Fitting a nanobody to a chagasin-domain protein

A protein surface built from strands and loops poses a mixed chemical problem. Its nonpolar side chains favor burial, while the charged groups and backbone edges among them need new partners if a binder takes their water away. Here that surface belonged to a proteinase inhibitor I42 chagasin domain-containing protein from Mesorhizobium, and the binder was a nanobody. Nothing was measured in a lab: every structure and outcome was computed.

The target sequence, possibly one domain of the protein: MANERATMNFQPAIGEQIVVELPATPGAGVVWSVPPAPAGCTITQIESKPDDTGIGGTTLQRFTVSCGKPGQIQLRFELKRPWEDIVRAVQPVTIDVK

The starting nanobody: QVQLVESGGGLVQAGGTLKLSCAASGSLNNILIMAWYRQAPGKQRELVASILGDIIGPYADSVKGRFTISKDNAENTLYLRMNSLKPEDTAVYYCKAYIIGSTSSDDYWGQGTQVTVSS

The two are predicted to dock like this:
């Protein structure tokens, strides 16, 4: 089963955008998937960036999240190969919109 | 707070074998990727091999077929078995753990272990 990581926690204001950055290994074929956006929230994958650790380093996938209503939202990003059902890792994210 | 301690480096003749170890301790729940990097004198640091979960990433072209990365989850130890060593493999070898933070990933590095391959 997939490794579940410790929860990331964010406390944005209503309408404030947060950025979730998740490392992936180039050439391994696995990517972080966008979870379904809850009602009142927008989740958008934006341009990835390289991790500047040296030649051949990791890539950071980047996702913006904004929510229009106060409350607690829980998201689960999954690391997998897109053509497979096997989930390799899970990143839980808790967003407390104030 | 992750601490990484490399061991197993040393002086070896060309064609020889070394096995590097990287013992991880601390708050290990957030480690996503573990990797070996190396830096030879006067060169940029380069990725040698990495493991993401249970998936081995691509090896550097210069070591493919000679080096093998592995991990012992019970001992929280990353390994690099280096066969058929060449003088150009001489470098400081670093262990890296990549953890996921609240707004970006954070990474942790060991102090490095010297590998010297004589011709």
């Amino acid at each position: 089963m997939a490794n579940e990581r410790a929860t990331m926690n964010f406390q944005p204001a209503i309408g404030e955008q947060i950025v979730v950055e998740l490392p992936a290994t180039p050439g391994a074929g696995v990517v972080w998937s966008v979870p379904p956006a809850p009602a009142g929230c927008t989740i958008t994958q934006i341009e990835s960036k390289p991790d500047d650790t040296g030649i051949g380093g990791t890539t950071l996938q980047r996702f913006t999240v904004s929510c229009g209503k106060p409350g607690q939202i829980q998201l689960r990003f999954e690391l997998k190969r897109p053509w497979e059902d096997i989930v390799r890792a899970v990143q839980p994210v808790t967003i407390d919109v104030k | 707070q992750v601490q990484l301690v490399e061991s197993g480096g040393g002086l070896v003749q060309a064609g020889g074998t070394l096995k590097l170890s990287c013992a991880a301790s601390g708050s290990l729940n957030n480690i996503l990727i573990m990797a070996w990097y190396r830096q030879a004198p006067g060169k940029q640091r380069e990725l040698v091999a990495s493991i993401l979960g249970d998936i081995i990433g691509p090896y550097a072209d210069s070591v493919k077929g000679r080096f093998t990365i592995s991990k012992d989850n019970a001992e929280n130890t990353l390994y690099l078995r280096m066969n058929s060593l060449k003088p150009e493999d001489t470098a400081v070898y670093y262990c890296k753990a990549y953890i996921i933070g609240s707004t970006s990933s954070d990474d942790y590095w060991g102090q490095g272990t010297q590998v010297t391959v004589s011709s």

Residues are numbered sequentially along each chain, without an antibody numbering scheme. Substitutions always refer to the binder, and each variant was built on and compared with the working design, the best one up to that point. The starting nanobody could not be placed on the target with confidence.

The first variant paired I100V with S102G in CDR3, and it was predicted to bind about as tightly as the starting design. Both substitutions trimmed a side chain, and glycine also allows a backbone more freedom. Neither design had a reliable pose in which to read contacts, and the starting sequence remained the working design.

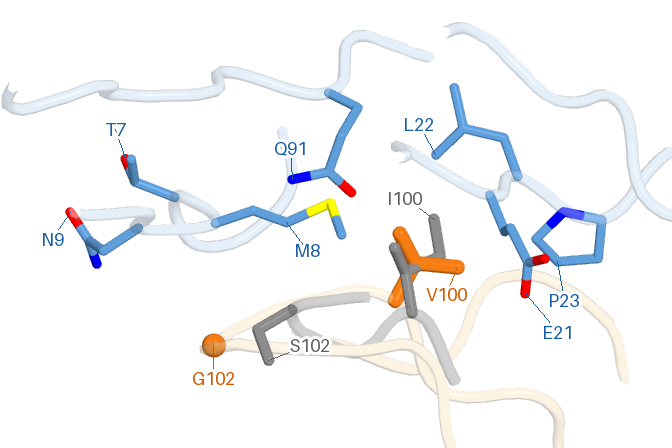
I100V and S102G near target M8, N9, L22 and P23, with old side chains in gray, new ones in orange and target residues in blue. These views use one predicted model apiece and draw its polar contacts as dashes; the text follows the consensus of the predictions, so the two can differ.

With N30F in CDR1, the predicted interaction with the target suffered. A small polar amide had become an aromatic ring, but the placement was still too uncertain to say what that ring met.

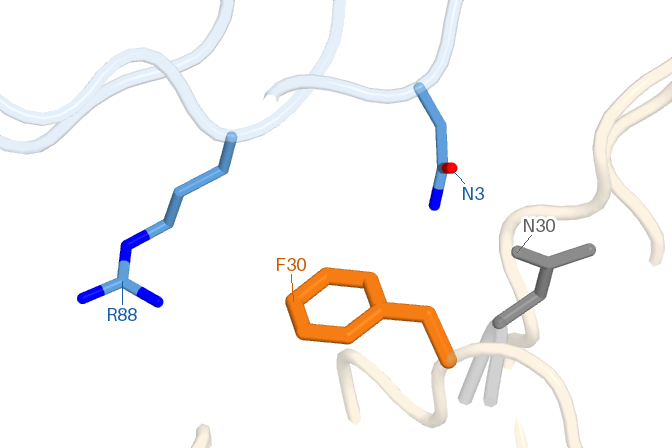
N30F with target N3 and R88, the old binder laid onto the new pose.

The takeaway for S105D was that modelled binding deteriorated. This CDR3 substitution replaced a neutral hydroxyl with a negative charge. Again, no dependable pose offered an explanation.

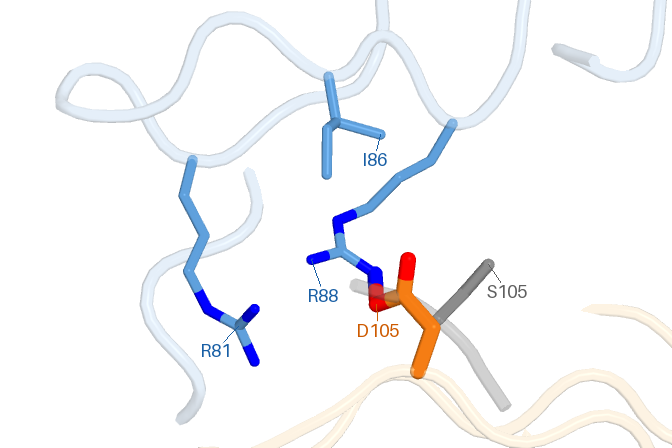
S105D with target R81, I86 and R88, the old binder laid onto the new pose.

With Y98L in place, binding was predicted to be weaker than for the working design. Leucine kept this CDR3 position hydrophobic while giving up tyrosine's ring and hydroxyl. The complex remained unresolved, so the loss could not be tied to a contact.

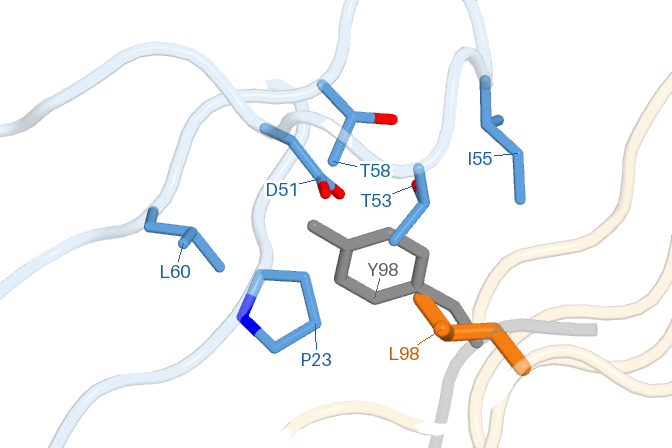
Y98L with target P23, D51, T58 and L60.

When G53L was made in CDR2, predicted binding went up sharply. The nanobody now had a credible pose, with the new leucine resting against target N3. Leucine supplies nonpolar surface and restricts the backbone more than glycine does, and either property might have helped settle the loop. This variant became the working design.

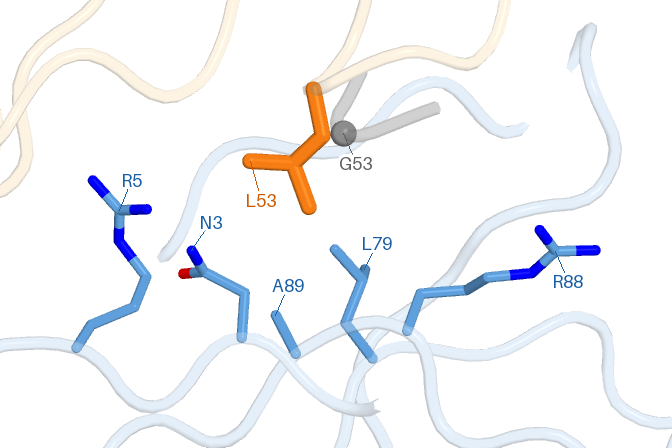
G53L with target N3, R5, L79, R88 and A89.

Together, N29L in CDR1 and G101E in CDR3 greatly weakened predicted affinity. Position 29 kept its backbone hydrogen bond to target R5, and position 101 still only grazed target M8. Elsewhere, binder L32 gained contact with target W32, while binder L47 lost target G57. These shifts did not explain so large a drop, and neither substitution could be singled out.

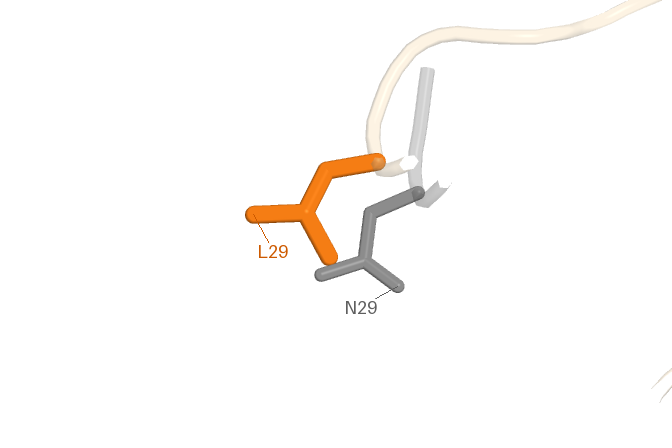
N29L, with no target residue close enough to be drawn.

Next came S102I, which gave a much looser binder in the prediction. The serine had formed a backbone-to-backbone hydrogen bond with N9, in a target strand, whereas isoleucine merely brushed M8 and N9. Binder I100 also traded target L22 for Q91, and binder Y98 lost its hydrogen bond to target T58. A bulky, branched side chain probably disturbed the close backbone approach, with effects along CDR3.

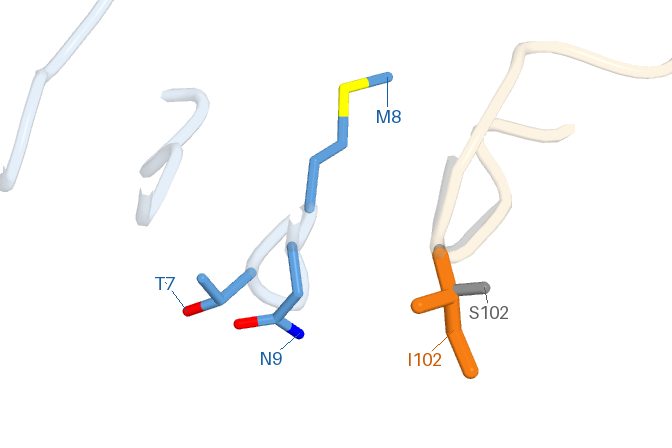
S102I with target T7, M8 and N9.

For I100V on its own, the modelled interaction benefited. Valine lay against the same nonpolar target residues as isoleucine had, M8, L22 and P23, so the contacts alone did not explain the gain. One less carbon may have made an easier fit. The earlier neutral result had included S102G and lacked G53L, so it was a different comparison. V100 joined the working design.

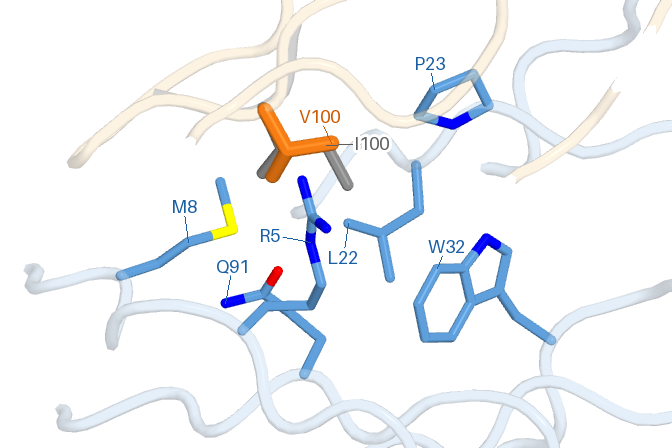
I100V with target M8, L22, P23 and W32.

Combining N29D and L32M in CDR1 made computed binding deteriorate badly. Aspartate stayed at the fringe of target R5 without forming a salt bridge, and methionine kept leucine's contacts with target R5, P23 and W32. Around them the packing rearranged: binder V100 lost target M8, and binder I33 exchanged target A24 for T58. The cost could not be assigned to either substitution.

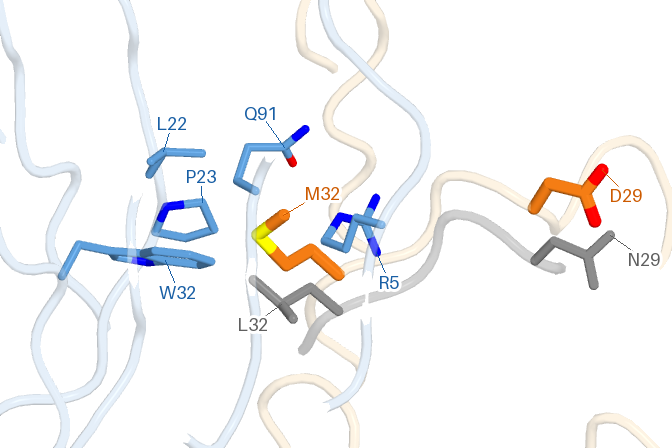
L32M and N29D with target R5, L22, P23 and W32.

With N29D, P58N and D107S in place, predicted binding was far weaker, and the pose was no longer trustworthy. In the working design, binder N29 had skimmed target R5, P58 in CDR2 had nestled against target G27, and D107 in CDR3 had sat near the like charge of target D51. Removing that charge should be electrostatically helpful, while losing proline might loosen CDR2, but this variant could not separate the effects.

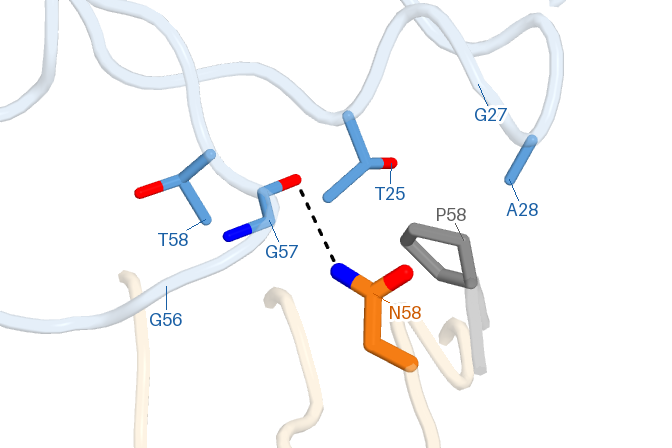
P58N with target T25, G27, A28 and T58.

When I33V was made in CDR1, predicted binding went down steeply. Isoleucine had covered target P23, A24 and T25, while valine kept P23, touched T58 and let go of the others. Binder V100 also lost target P23, and binder S105 lost its hydrogen bond to the backbone of target E21. In this background, the shorter side chain seemed to change how the neighboring CDR3 sat.

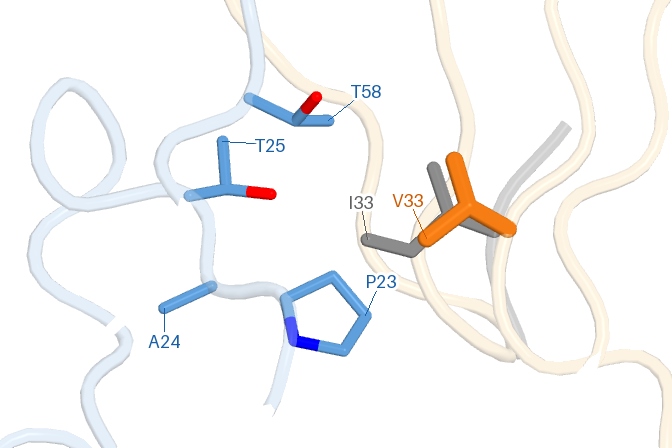
I33V with target P23, A24, T25 and T58.

The same trim in CDR2, I55V, weakened modelled affinity. Valine still met target V30 and R88, but binder L53 slipped away from target N3 and binder I33 picked up target T58. Isoleucine's extra carbon may have filled the space beside V30 and R88 better, although the contacts did not settle this.

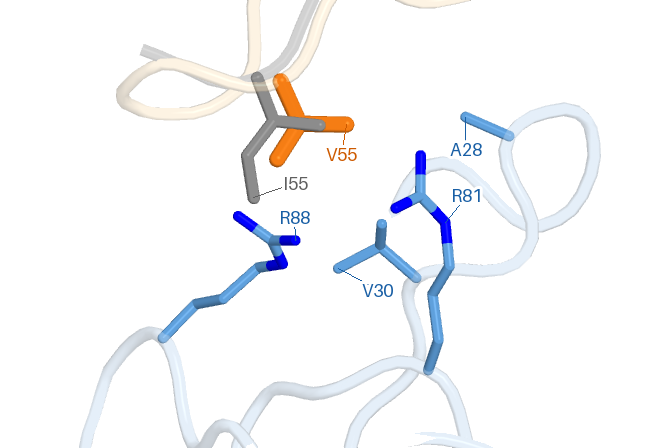
I55V with target A28, V30, R81 and R88.

The variant carrying Y98L and G101T was predicted to be a far looser binder and could not be confidently placed. Binder Y98 had lain against target P23, D51 and T58, hydrogen bonding to D51 and T58, whereas G101 had hardly reached target M8. Leucine cannot make those side-chain hydrogen bonds, which made it the likelier culprit, though the threonine may have contributed.

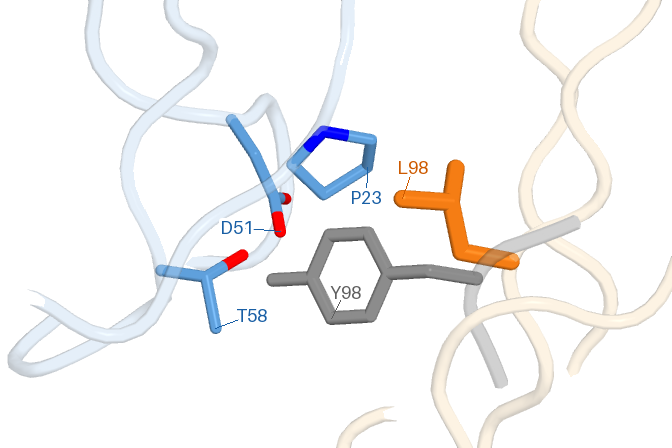
Y98L with target P23, D51 and T58.

With I31L in CDR1, the computed interaction suffered. Both isomers hydrogen bonded to target R5 through the backbone. Binder N30 gained hydrogen bonds to target R5 and the backbone of A6, while binder L32 lost its contact with R5. Moving the side-chain branch apparently rearranged the loop, and the added hydrogen bonds brought no net benefit.

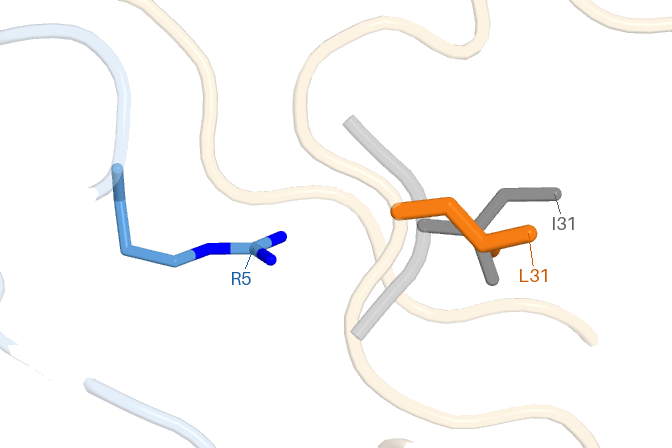
I31L with target R5.

The takeaway for N29D, Y98L and G101T together was that predicted binding deteriorated sharply. This time there was a pose to inspect. L98 retained target P23 but lost tyrosine's packing and hydrogen bonds with D51 and T58, and binder S102 lost its backbone bond to target N9. D29 and T101 remained marginal contacts. The result fitted a need for tyrosine at 98 without isolating it.

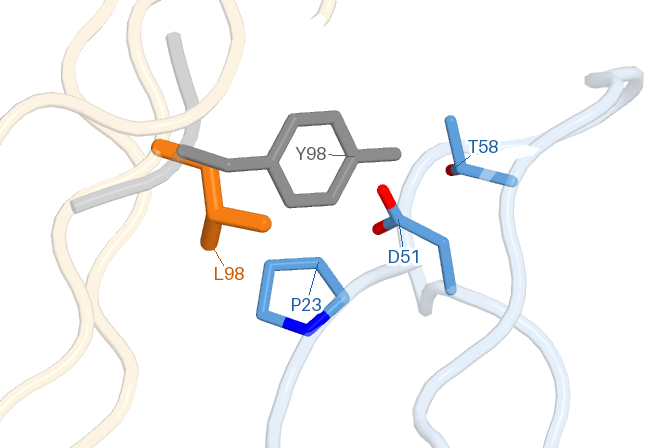
Y98L with target P23, D51 and T58.

With I31L, L32M and D107S in place, binding was predicted to be stronger. L31 kept the backbone bond to target R5, and M32 held target P23 and W32 while releasing R5. Binder N30 swapped its backbone bond to R5 for side-chain hydrogen bonds to target R5 and Q91. S107 made no steady contact, but the negative charge near target D51 was gone, which plausibly relieved repulsion. Each substitution had appeared in a losing variant, and none could take the credit alone. All three entered the working design.

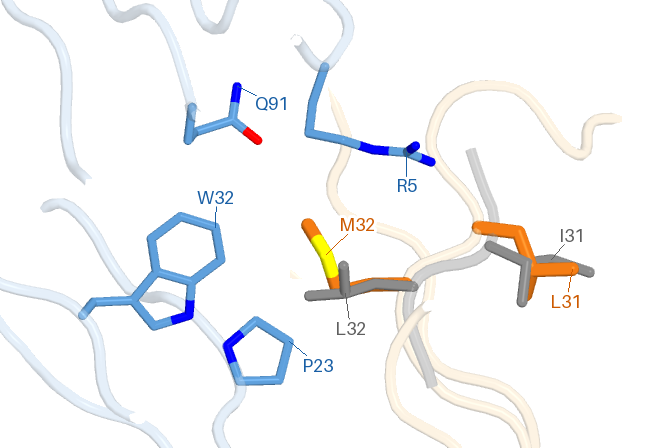
L32M and I31L with target R5, P23, W32 and Q91.

When I33V and G101M were made together, predicted binding went up. V33 kept target P23 and gave up A24 and T58, while M101, like the glycine before it, scarcely touched target M8. Binder Y98 gained target L60, and binder S105 settled against target E21. Since I33V alone had been very costly earlier, either the methionine or the intervening substitutions presumably changed what position 33 could tolerate. Both substitutions were carried forward.

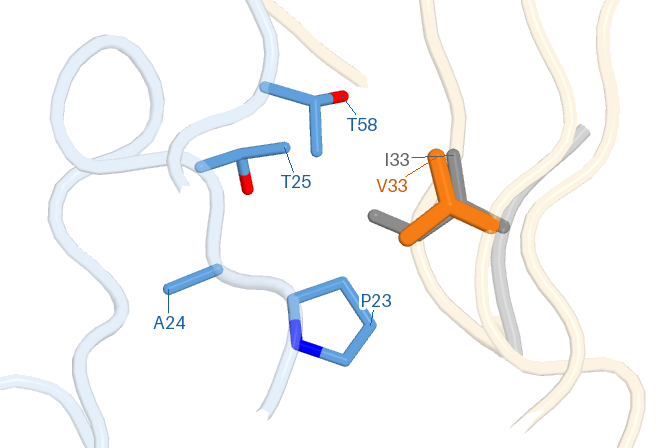
I33V with target P23, A24, T25 and T58.

In CDR2, L52W severely weakened predicted affinity. Leucine had fitted against target A24, T25 and L79, and with tryptophan no convincing pose remained. The large, rigid indole was probably more than that space could hold.

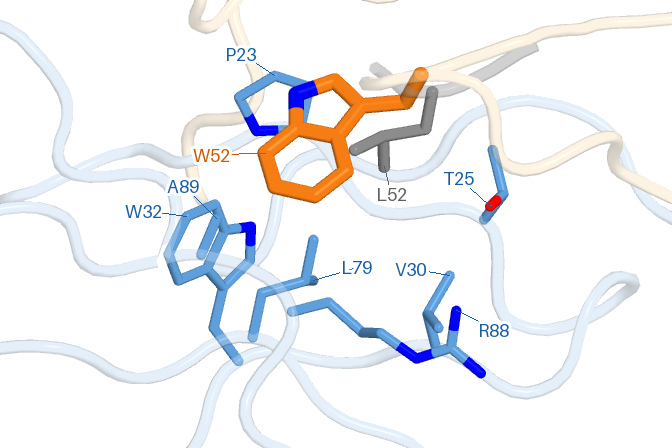
L52W with target T25, V30, W32 and L79, the variant laid onto the earlier design's pose.

The variant with I56T in CDR2 and V100F and S105K in CDR3 was modelled as a much looser binder, and its pose shifted. T56 lost isoleucine's faint contact with target A28. F100 left target M8 and L22, lying instead against target P23, I55 and L60. K105 formed a salt bridge with target E21 in place of serine's hydrogen bond to that residue's backbone, while binder N30 lost its bonds to target R5 and Q91. The ring may have been too large for valine's niche, though the substitutions were not separated. The working design stayed as it was.

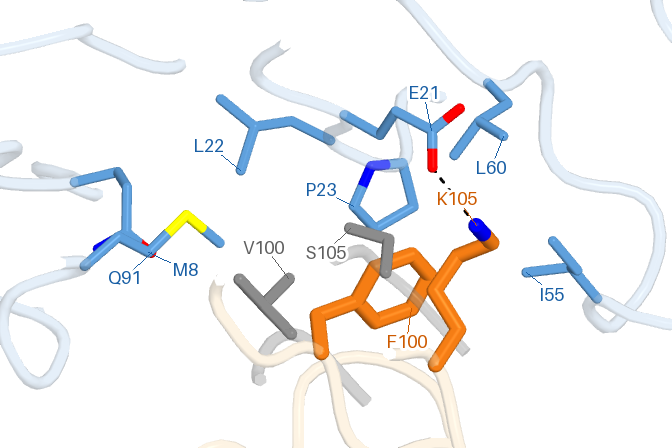
V100F and S105K with target M8, E21, L22, P23, I55 and L60.

The best design overall therefore carried I31L, L32M, I33V, G53L, I100V, G101M and D107S. It had a confidently modelled interface and was predicted to bind far better than the starting nanobody.

Its sequence: QVQLVESGGGLVQAGGTLKLSCAASGSLNNLMVMAWYRQAPGKQRELVASILLDIIGPYADSVKGRFTISKDNAENTLYLRMNSLKPEDTAVYYCKAYIVMSTSSDSYWGQGTQVTVSS

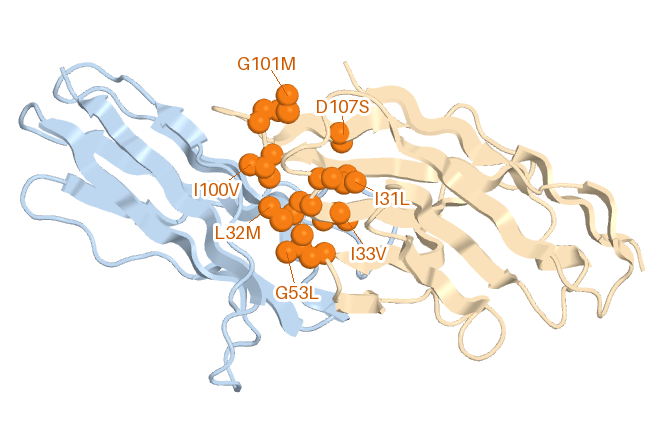
The whole final complex, with the target in pale blue, the binder in pale orange and the side chains that differ from the start as orange spheres.

For this target, the predictions favored moderately sized nonpolar side chains around its P23. Binder M32 covered P23 and W32, V33 touched P23, and V100 fitted against M8, L22 and P23, although the better size at 33 depended on the rest of the sequence. In CDR2 they favored leucine at 52 against target A24, T25 and L79, and isoleucine at 55 against target V30 and R88. Leucine at 53, which first brought a credible pose, ended up beside target R5, and binder P58 rested on target G27.

Around that patch, the favored design supplied specific polar partners. Binder Y98 combined packing against target P23, T58 and L60 with a hydrogen bond to D51, which also formed a salt bridge with binder K96. Binder N30 bonded to target R5 and Q91, and the backbone of L31 to R5. Along CDR3, S102 paired with the backbone of target N9, T103 met target F10, and S105 bonded to the backbone of target E21.

The predictions argued against extra bulk at binder positions 52 and 102, shortening I55 and replacing Y98 with leucine. With less certainty, because the substitutions came in groups, they also disfavored replacing N29, an aromatic ring at 100 and an acidic residue at 107 near target D51.